# Varying a nanobody against the phosphatase PhoE

The target is the broad specificity phosphatase PhoE from Xylariales, possibly one domain of the full protein.

Target sequence: MAPVIYLVRHAQGYHNLSKENEQLRDPDLTELGKQQCADLCKRFPFHDKITHLVASPMRRTIYTCLLSFAPVAEAGKIITALPDAQEVSLQPCDHGSDPAKLRAEFGAKVDFSHVPENWNDKSPKTKYYPDPKLLAARARDARLWLRDLVREAGDDAQVVLVTHGGILHFLTGDWDGYSTHSGTGWSNTEFRSYEFEDSTYEDPNASLKETKSSRRERRGSAIP

Starting nanobody: QVQLQESGGGLVQAGGSLRLSCAGSGRTFSKSQVAWFRQAPGKEREFVSSIYWSDGATVYRDSVKGRFTIARDNAANAVYLQMNSLKPEDTAVYYCAALNRVTQQYYWGQGTQVTVSS

Modelled complex:
Amino acid sequence: MAPVIYLVRHAQGYHNLSKENEQLRDPDLTELGKQQCADLCKRFPFHDKITHLVASPMRRTIYTCLLSFAPVAEAGKIITALPDAQEVSLQPCDHGSDPAKLRAEFGAKVDFSHVPENWNDKSPKTKYYPDPKLLAARARDARLWLRDLVREAGDDAQVVLVTHGGILHFLTGDWDGYSTHSGTGWSNTEFRSYEFEDSTYEDPNASLKETKSSRRERRGSAIP
Amino acid sequence: QVQLQESGGGLVQAGGSLRLSCAGSGRTFSKSQVAWFRQAPGKEREFVSSIYWSDGATVYRDSVKGRFTIARDNAANAVYLQMNSLKPEDTAVYYCAALNRVTQQYYWGQGTQVTVSS
Repeated sequence: MAPVIYLVRHAQGYHNLSKENEQLRDPDLTELGKQQCADLCKRFPFHDKITHLVASPMRRTIYTCLLSFAPVAEAGKIITALPDAQEVSLQPCDHGSDPAKLRAEFGAKVDFSHVPENWNDKSPKTKYYPDPKLLAARARDARLWLRDLVREAGDDAQVVLVTHGGILHFLTGDWDGYSTHSGTGWSNTEFRSYEFEDSTYEDPNASLKETKSSRRERRGSAIP
Repeated sequence: QVQLQESGGGLVQAGGSLRLSCAGSGRTFSKSQVAWFRQAPGKEREFVSSIYWSDGATVYRDSVKGRFTIARDNAANAVYLQMNSLKPEDTAVYYCAALNRVTQQYYWGQGTQVTVSS
């Protein structure tokens, strides 16, 4: 059985309500967003198989993970925060909180060991600057990190990654519904399942391929 | 094989102090978050404090902030919890835990009893 990566777009945050709200730094989930998490929790059928929880260090993605996969967290799994999975834009809503604030907010529920002090610096000299070549390279780094995780965990690894609509297109190489200005083909709390295309783990790009069952489940909802 | 051994618990009067120790075996702490949790009878286990081994960053539960101090000793492969100004509400079994990043779960010690009498 090959390792599976469940890619999830975060639930509705306050920045999703209006263009004005994009000025909110690292915003919270809305009440509808919390309901979306509860709904995902009910409809996700594989909680007992999940071996790893991973999330972008943005507050909305961490809360989506905690709420949507509560059975997994209650079984003792600690979320790993992965800064390479952060959103793409320079908008304030896509500007993450400082690590000290995140550690205080989430305590022992989230491991921030992979989050450097400057992870939220998106200036041109950083890896987080949203130039398309840098975004592609960062997405590749995230895929390589996930591949290392499943290599170490073994063939029964089942990983959830909660992340963002923009970066998901770079992670998957699936550009359906992508817009540089305003859009993604992923709905809030939508999940899709992926496997590494090269089961020998020798592909330098660590490319992901969506499973047939995942494509089948989302037929009719694939409008961008 | 990871083993954690807590020590330093005991009976103390309100306002007093205790220092808990957590000794690890092997490479228990070198790349992980180490935390103290506590559990009072009939209550759920709750987070108390943690320290990141790599850079020493600390986190405290609000109710213990300013009274408890977590510290590491790299040479001794140990973590300490200094507990000052103890209150009866601090009475619990205290557990040391170190995060296993491969399994994403804590390794737990057996716990040490702290009893604060009024």

The starting site spans the target's strand residues H52 and L53, loops around I78 and A108 to S113, and helical residues R103 and E152. The nanobody meets it mainly through CDR2 and CDR3. Numbering is sequential along each chain and follows no antibody scheme.

All structures and effects on binding are computed, and none has been tested experimentally. Each variant is compared with its parent, the best design so far.

## L to I at position 99, V to I at 102, Q to D at 104, Y to W at 106

Predicted affinity is far lower, with no reliable pose. In the parent's CDR3, Q104 hydrogen bonds to target T80 and the backbone of L53 and I78. Aspartate is shorter and lacks the side-chain donor, so it may break that network, though any of the four substitutions could contribute.

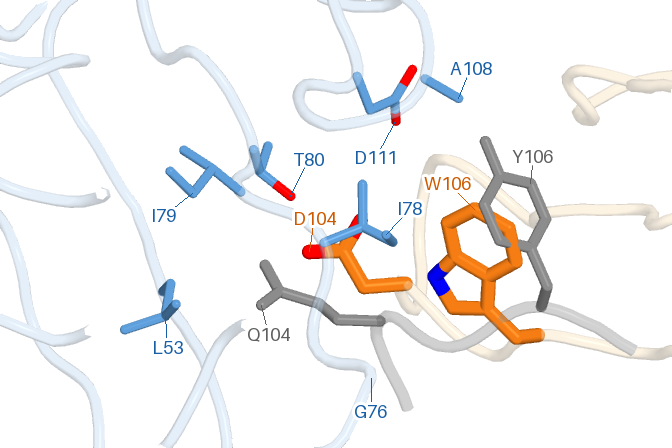
Q to D at 104 and Y to W at 106 on the parent's pose, with old side chains gray, new ones orange, and target residues including L53, I78 and A108 blue. Here and below, any dashes link polar atoms that lie close in one sampled model; only those that persist from model to model count as bonds in the text.

## Y to F at position 52, L to F at 99, V to L at 102, Y to K at 106

This variant comes out far behind in the prediction and cannot be placed confidently. The parent's Y52, in CDR2, rests against target R103, F112 and S113 and hydrogen bonds to the F112 backbone. Phenylalanine lacks the hydroxyl, while lysine may poorly replace the binder's Y106 ring against target I78 and A108.

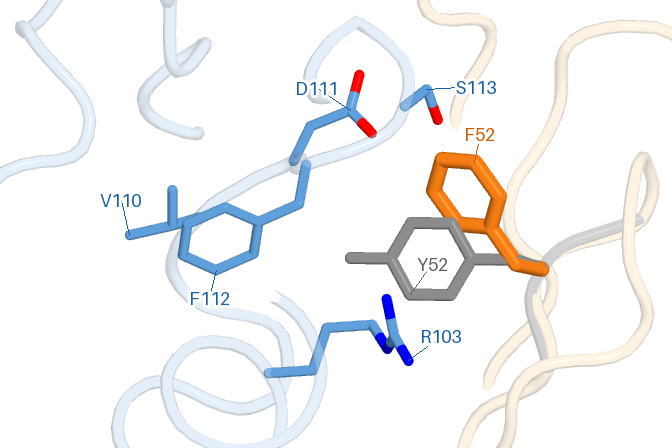
Y to F at 52, overlaid on the parent's pose near target R103, F112 and S113.

## V to E at position 102, Q to L at 104

The pair is predicted to be severely damaging, leaving no dependable pose. Binder V102 lies against target E152, where glutamate would plausibly be repelled. Leucine at 104 cannot make glutamine's side-chain hydrogen bonds.

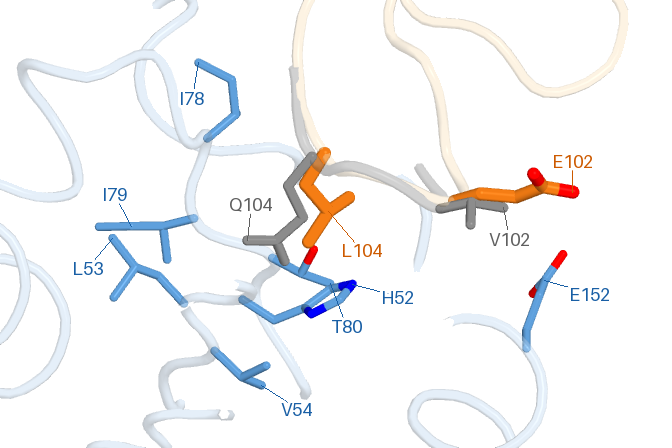
V to E at 102 and Q to L at 104 on the parent's pose, with target H52, T80 and E152.

## R to T at position 101, Q to T at 105

This variant comes out ahead in the prediction and becomes the parent. In CDR3, position 101 gives up a salt bridge to target D111 and a hydrogen bond to S113. Position 105 still touches target K77 but loses its bond to the A75 backbone, and binder Q104 loses some contact with target I78. These losses do not explain the gain.

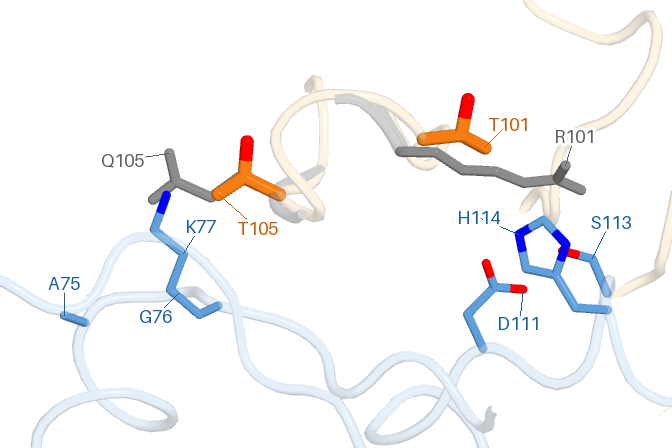
R to T at 101 and Q to T at 105, near target K77, D111 and S113.

## Y to M at position 52, L to G at 99

Predicted affinity falls sharply, and the pose becomes uncertain. Methionine offers neither tyrosine's ring nor its hydroxyl. Glycine removes the side chain lying against target I78 and D111 and may also loosen CDR3.

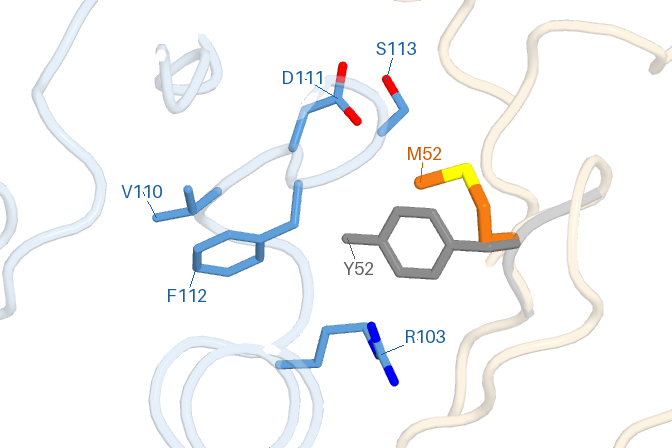
Y to M at 52 on the parent's pose, beside target R103 and F112.

## Y to R at position 52, L to G at 99

Again the variant is far behind in the prediction, without a convincing placement. Arginine would put positive charge near target R103, but the glycine shared with the previous variant could account for both results.

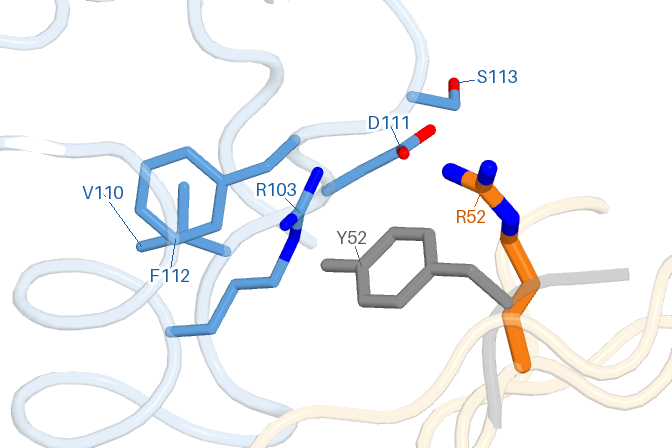
Y to R at 52, with target R103, D111 and F112.

## T to I at position 28, Q to M at 33, V to L at 102, T to A at 103

Together these are predicted to be advantageous, and all four carry forward. In CDR1, M33 settles against target A108, which glutamine only grazed, while position 28 still makes no consistent contact. In CDR3, L102 reaches target A153 as well as E152, and positions 102 and 103 keep their backbone hydrogen bonds to target H52 and K77. Binder Q104 gains packing against target L53 and recovers its lost I78 contacts. Better nonpolar packing is a plausible cause, though no substitution is isolated.

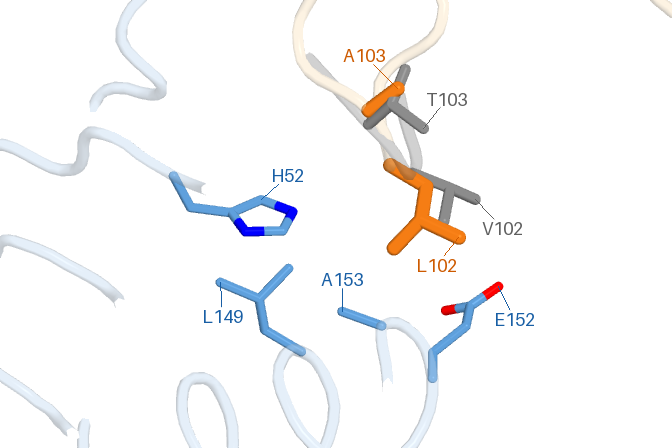
V to L at 102 and T to A at 103, with target H52, E152 and A153.

## L to I at position 102, Y to N at 106

Predicted affinity is much lower than the new parent's, and no trustworthy pose emerges. Isoleucine branches closer to the backbone and may not match leucine's reach toward target A153. Asparagine puts a small polar group where a ring covered target I78 and A108.

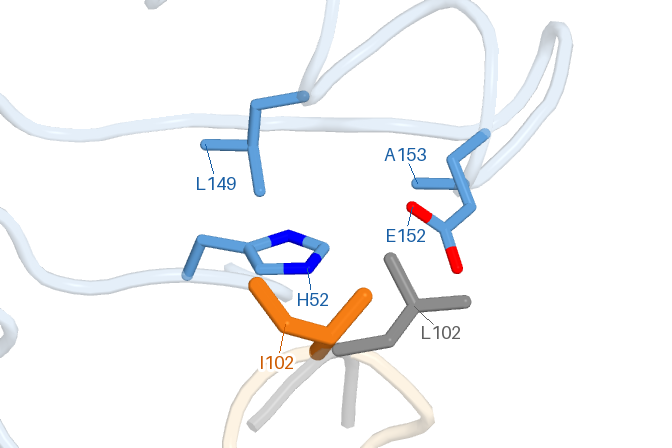
L to I at 102, near target L149, E152 and A153.

## Y to F at position 52, V to M at 59, L to N at 99, Y to W at 106

The prediction puts this set far behind, with its placement unresolved. Position 52 loses its hydroxyl and 99 turns polar beside target I78. Larger residues at 59, against target R103, and at 106 may add crowding.

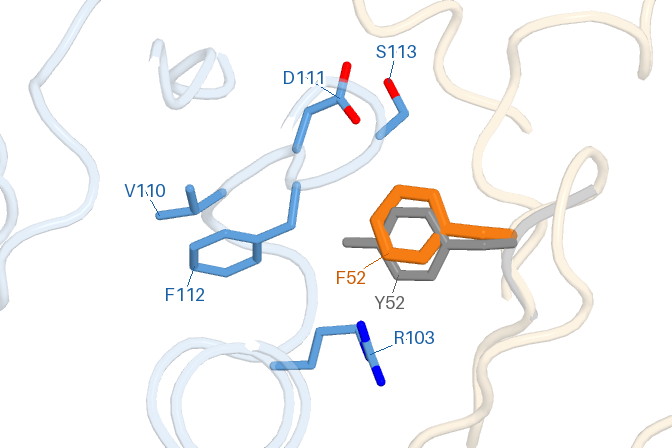
Y to F at 52, superposed on the parent's pose by target R103 and F112.

## V to R at position 59, T to V at 105

These substitutions are predicted to be very damaging, and the pose is unreliable. Binder V59, in CDR2, touches target R103, so charge repulsion is a reasonable suspect. Valine at 105 keeps threonine's shape beside target K77 but removes its polarity.

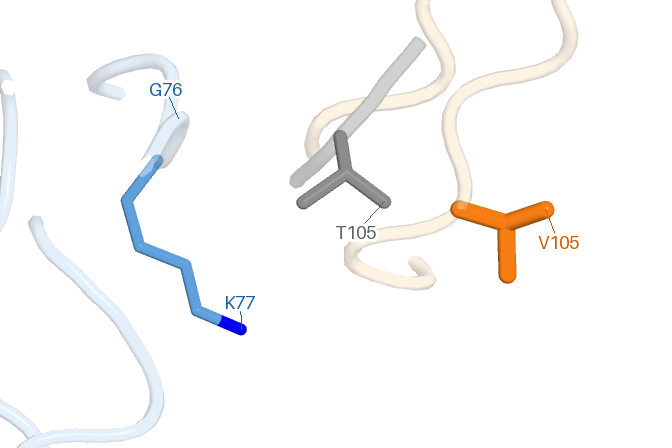
T to V at 105 on the parent's pose, next to target G76 and K77.

## S to Y at position 32, Y to F at 52, V to Y at 59, L to M at 102

Predicted affinity drops steeply, with no settled pose. Binder S32, in CDR1, has no regular target contact to lose. The missing hydroxyl at 52, added bulk against target R103 or a more flexible chain against target E152 and A153 could each matter.

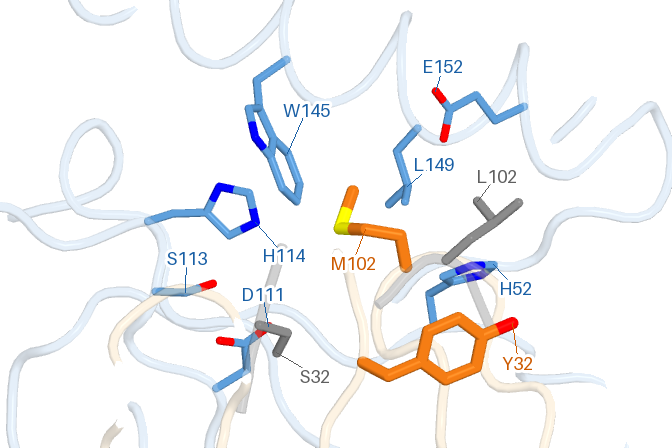
S to Y at 32 and L to M at 102, with target H52, H114 and E152.

## S to R at position 32, Y to R at 106

This pair lands far behind in the prediction and yields no credible pose. Arginine is probably a poor substitute for tyrosine over nonpolar target I78 and A108, although a cost at 32 cannot be excluded.

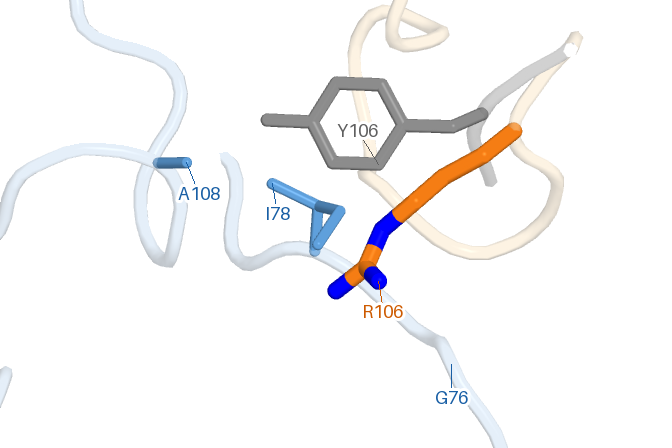
Y to R at 106, laid over the parent's pose near target I78 and A108.

## S to T at position 32, Y to H at 52

Modest as they look, these changes are predicted to be strongly damaging, leaving the placement in doubt. Histidine is aromatic but shorter than tyrosine and may not reach the target's F112 backbone. The parent's contacts suggest no explanation at 32.

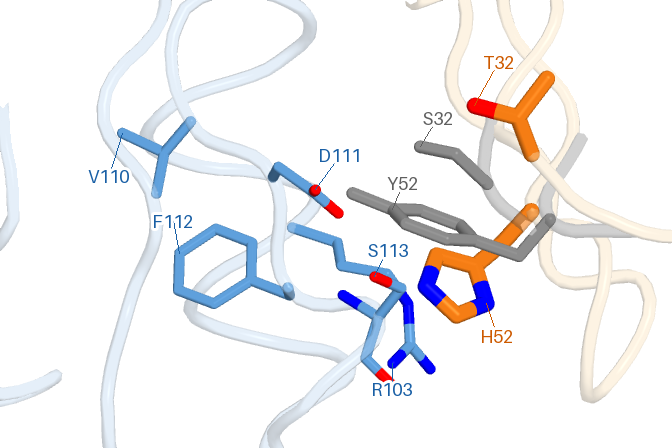
S to T at 32 and Y to H at 52, with target R103, F112 and S113.

## L to D at position 102, A to M at 103

Predicted affinity is far lower, and no clear pose survives. Aspartate would trade leucine's packing for a negative charge beside target E152. Binder A103 bonds to target K77 through its backbone, which methionine could also do, though its bulk might disturb the loop.

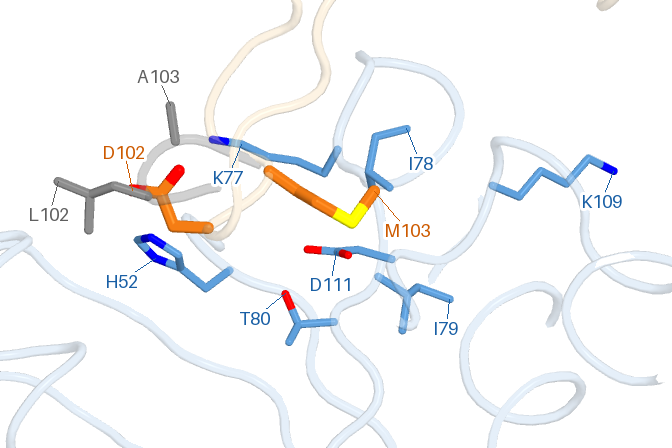
L to D at 102 and A to M at 103 on the parent's pose, with target H52, K77 and I78.

## M to Q at position 33, T to R at 101, L to V at 102, A to T at 103

Restoring these starting residues puts the variant far behind in the prediction. Binder Q33 only brushes target A108, V102 no longer reaches target A153, and Q104 loses a hydrogen bond to the target's I78 backbone. Binder R101 engages target H114 without recovering its salt bridge. The result supports the retained substitutions as a group.

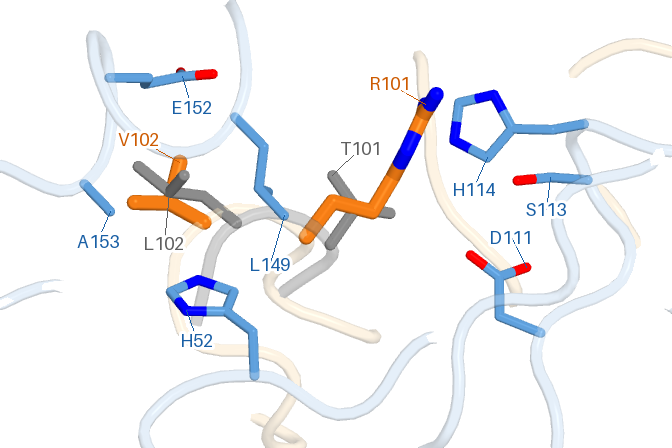
T to R at 101 and L to V at 102, near target H114, E152 and A153.

## Y to V at position 52, V to I at 59, Q to W at 104, Y to F at 106

This set is predicted to be tolerated, about level with the parent, which is kept. The nanobody, however, adopts a different pose. Its W104 lies against target V88, G166, H169, F170 and W175, and its F106 against target Y178 and G183. Binder V52 meets target P132, and I59 skims target G173. Aromatic packing may offset the lost hydrogen bonds, but this does not show that the original site accepts these residues.

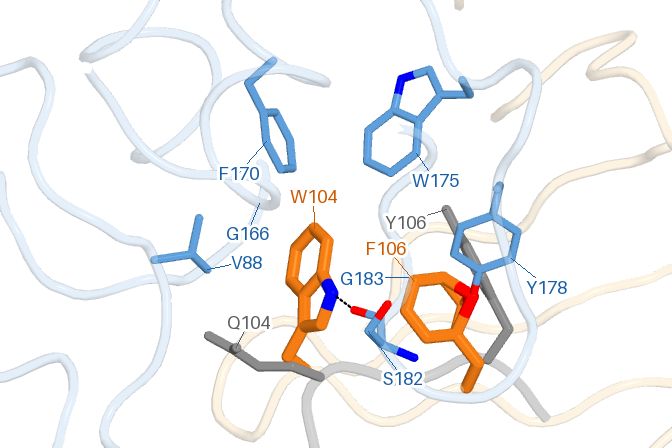
Q to W at 104 and Y to F at 106, with the parent laid onto the variant's pose near target F170, W175 and Y178.

## The best design and what the predictions favor

The best design comes out far ahead of the start in the prediction, with a confidently modeled interface. It carries T to I at position 28, Q to M at 33, R to T at 101, V to L at 102, T to A at 103 and Q to T at 105.

Final nanobody: QVQLQESGGGLVQAGGSLRLSCAGSGRIFSKSMVAWFRQAPGKEREFVSSIYWSDGATVYRDSVKGRFTIARDNAANAVYLQMNSLKPEDTAVYYCAALNTLAQTYYWGQGTQVTVSS

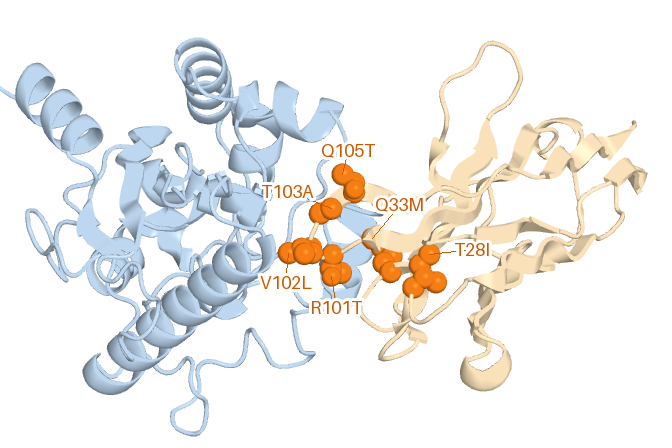
The final complex, with the target pale blue, the nanobody pale orange and the substituted side chains as orange spheres.

At this site, the predictions favor a CDR3 whose backbone at 102 to 104 hydrogen bonds to target H52, K77 and I78, with glutamine at 104 adding bonds to target L53, I78 and T80. They favor leucines at 99 and 102 for packing, and tyrosines at 52 and 106, each of which both packs and bonds to the target's backbone. Binder M33 and framework F37 and F47 give target A108 a nonpolar cover, while compact, uncharged residues appear to suit 59, 101, 103 and 105.

The predictions argue against acidic residues at 102, near target E152, and arginine at 52 or 59, near target R103. They also disfavor replacing the binder's Y52, L99, Q104 or Y106 if this pose is to be kept. Because every variant changes more than one residue, these preferences remain inferences from combinations.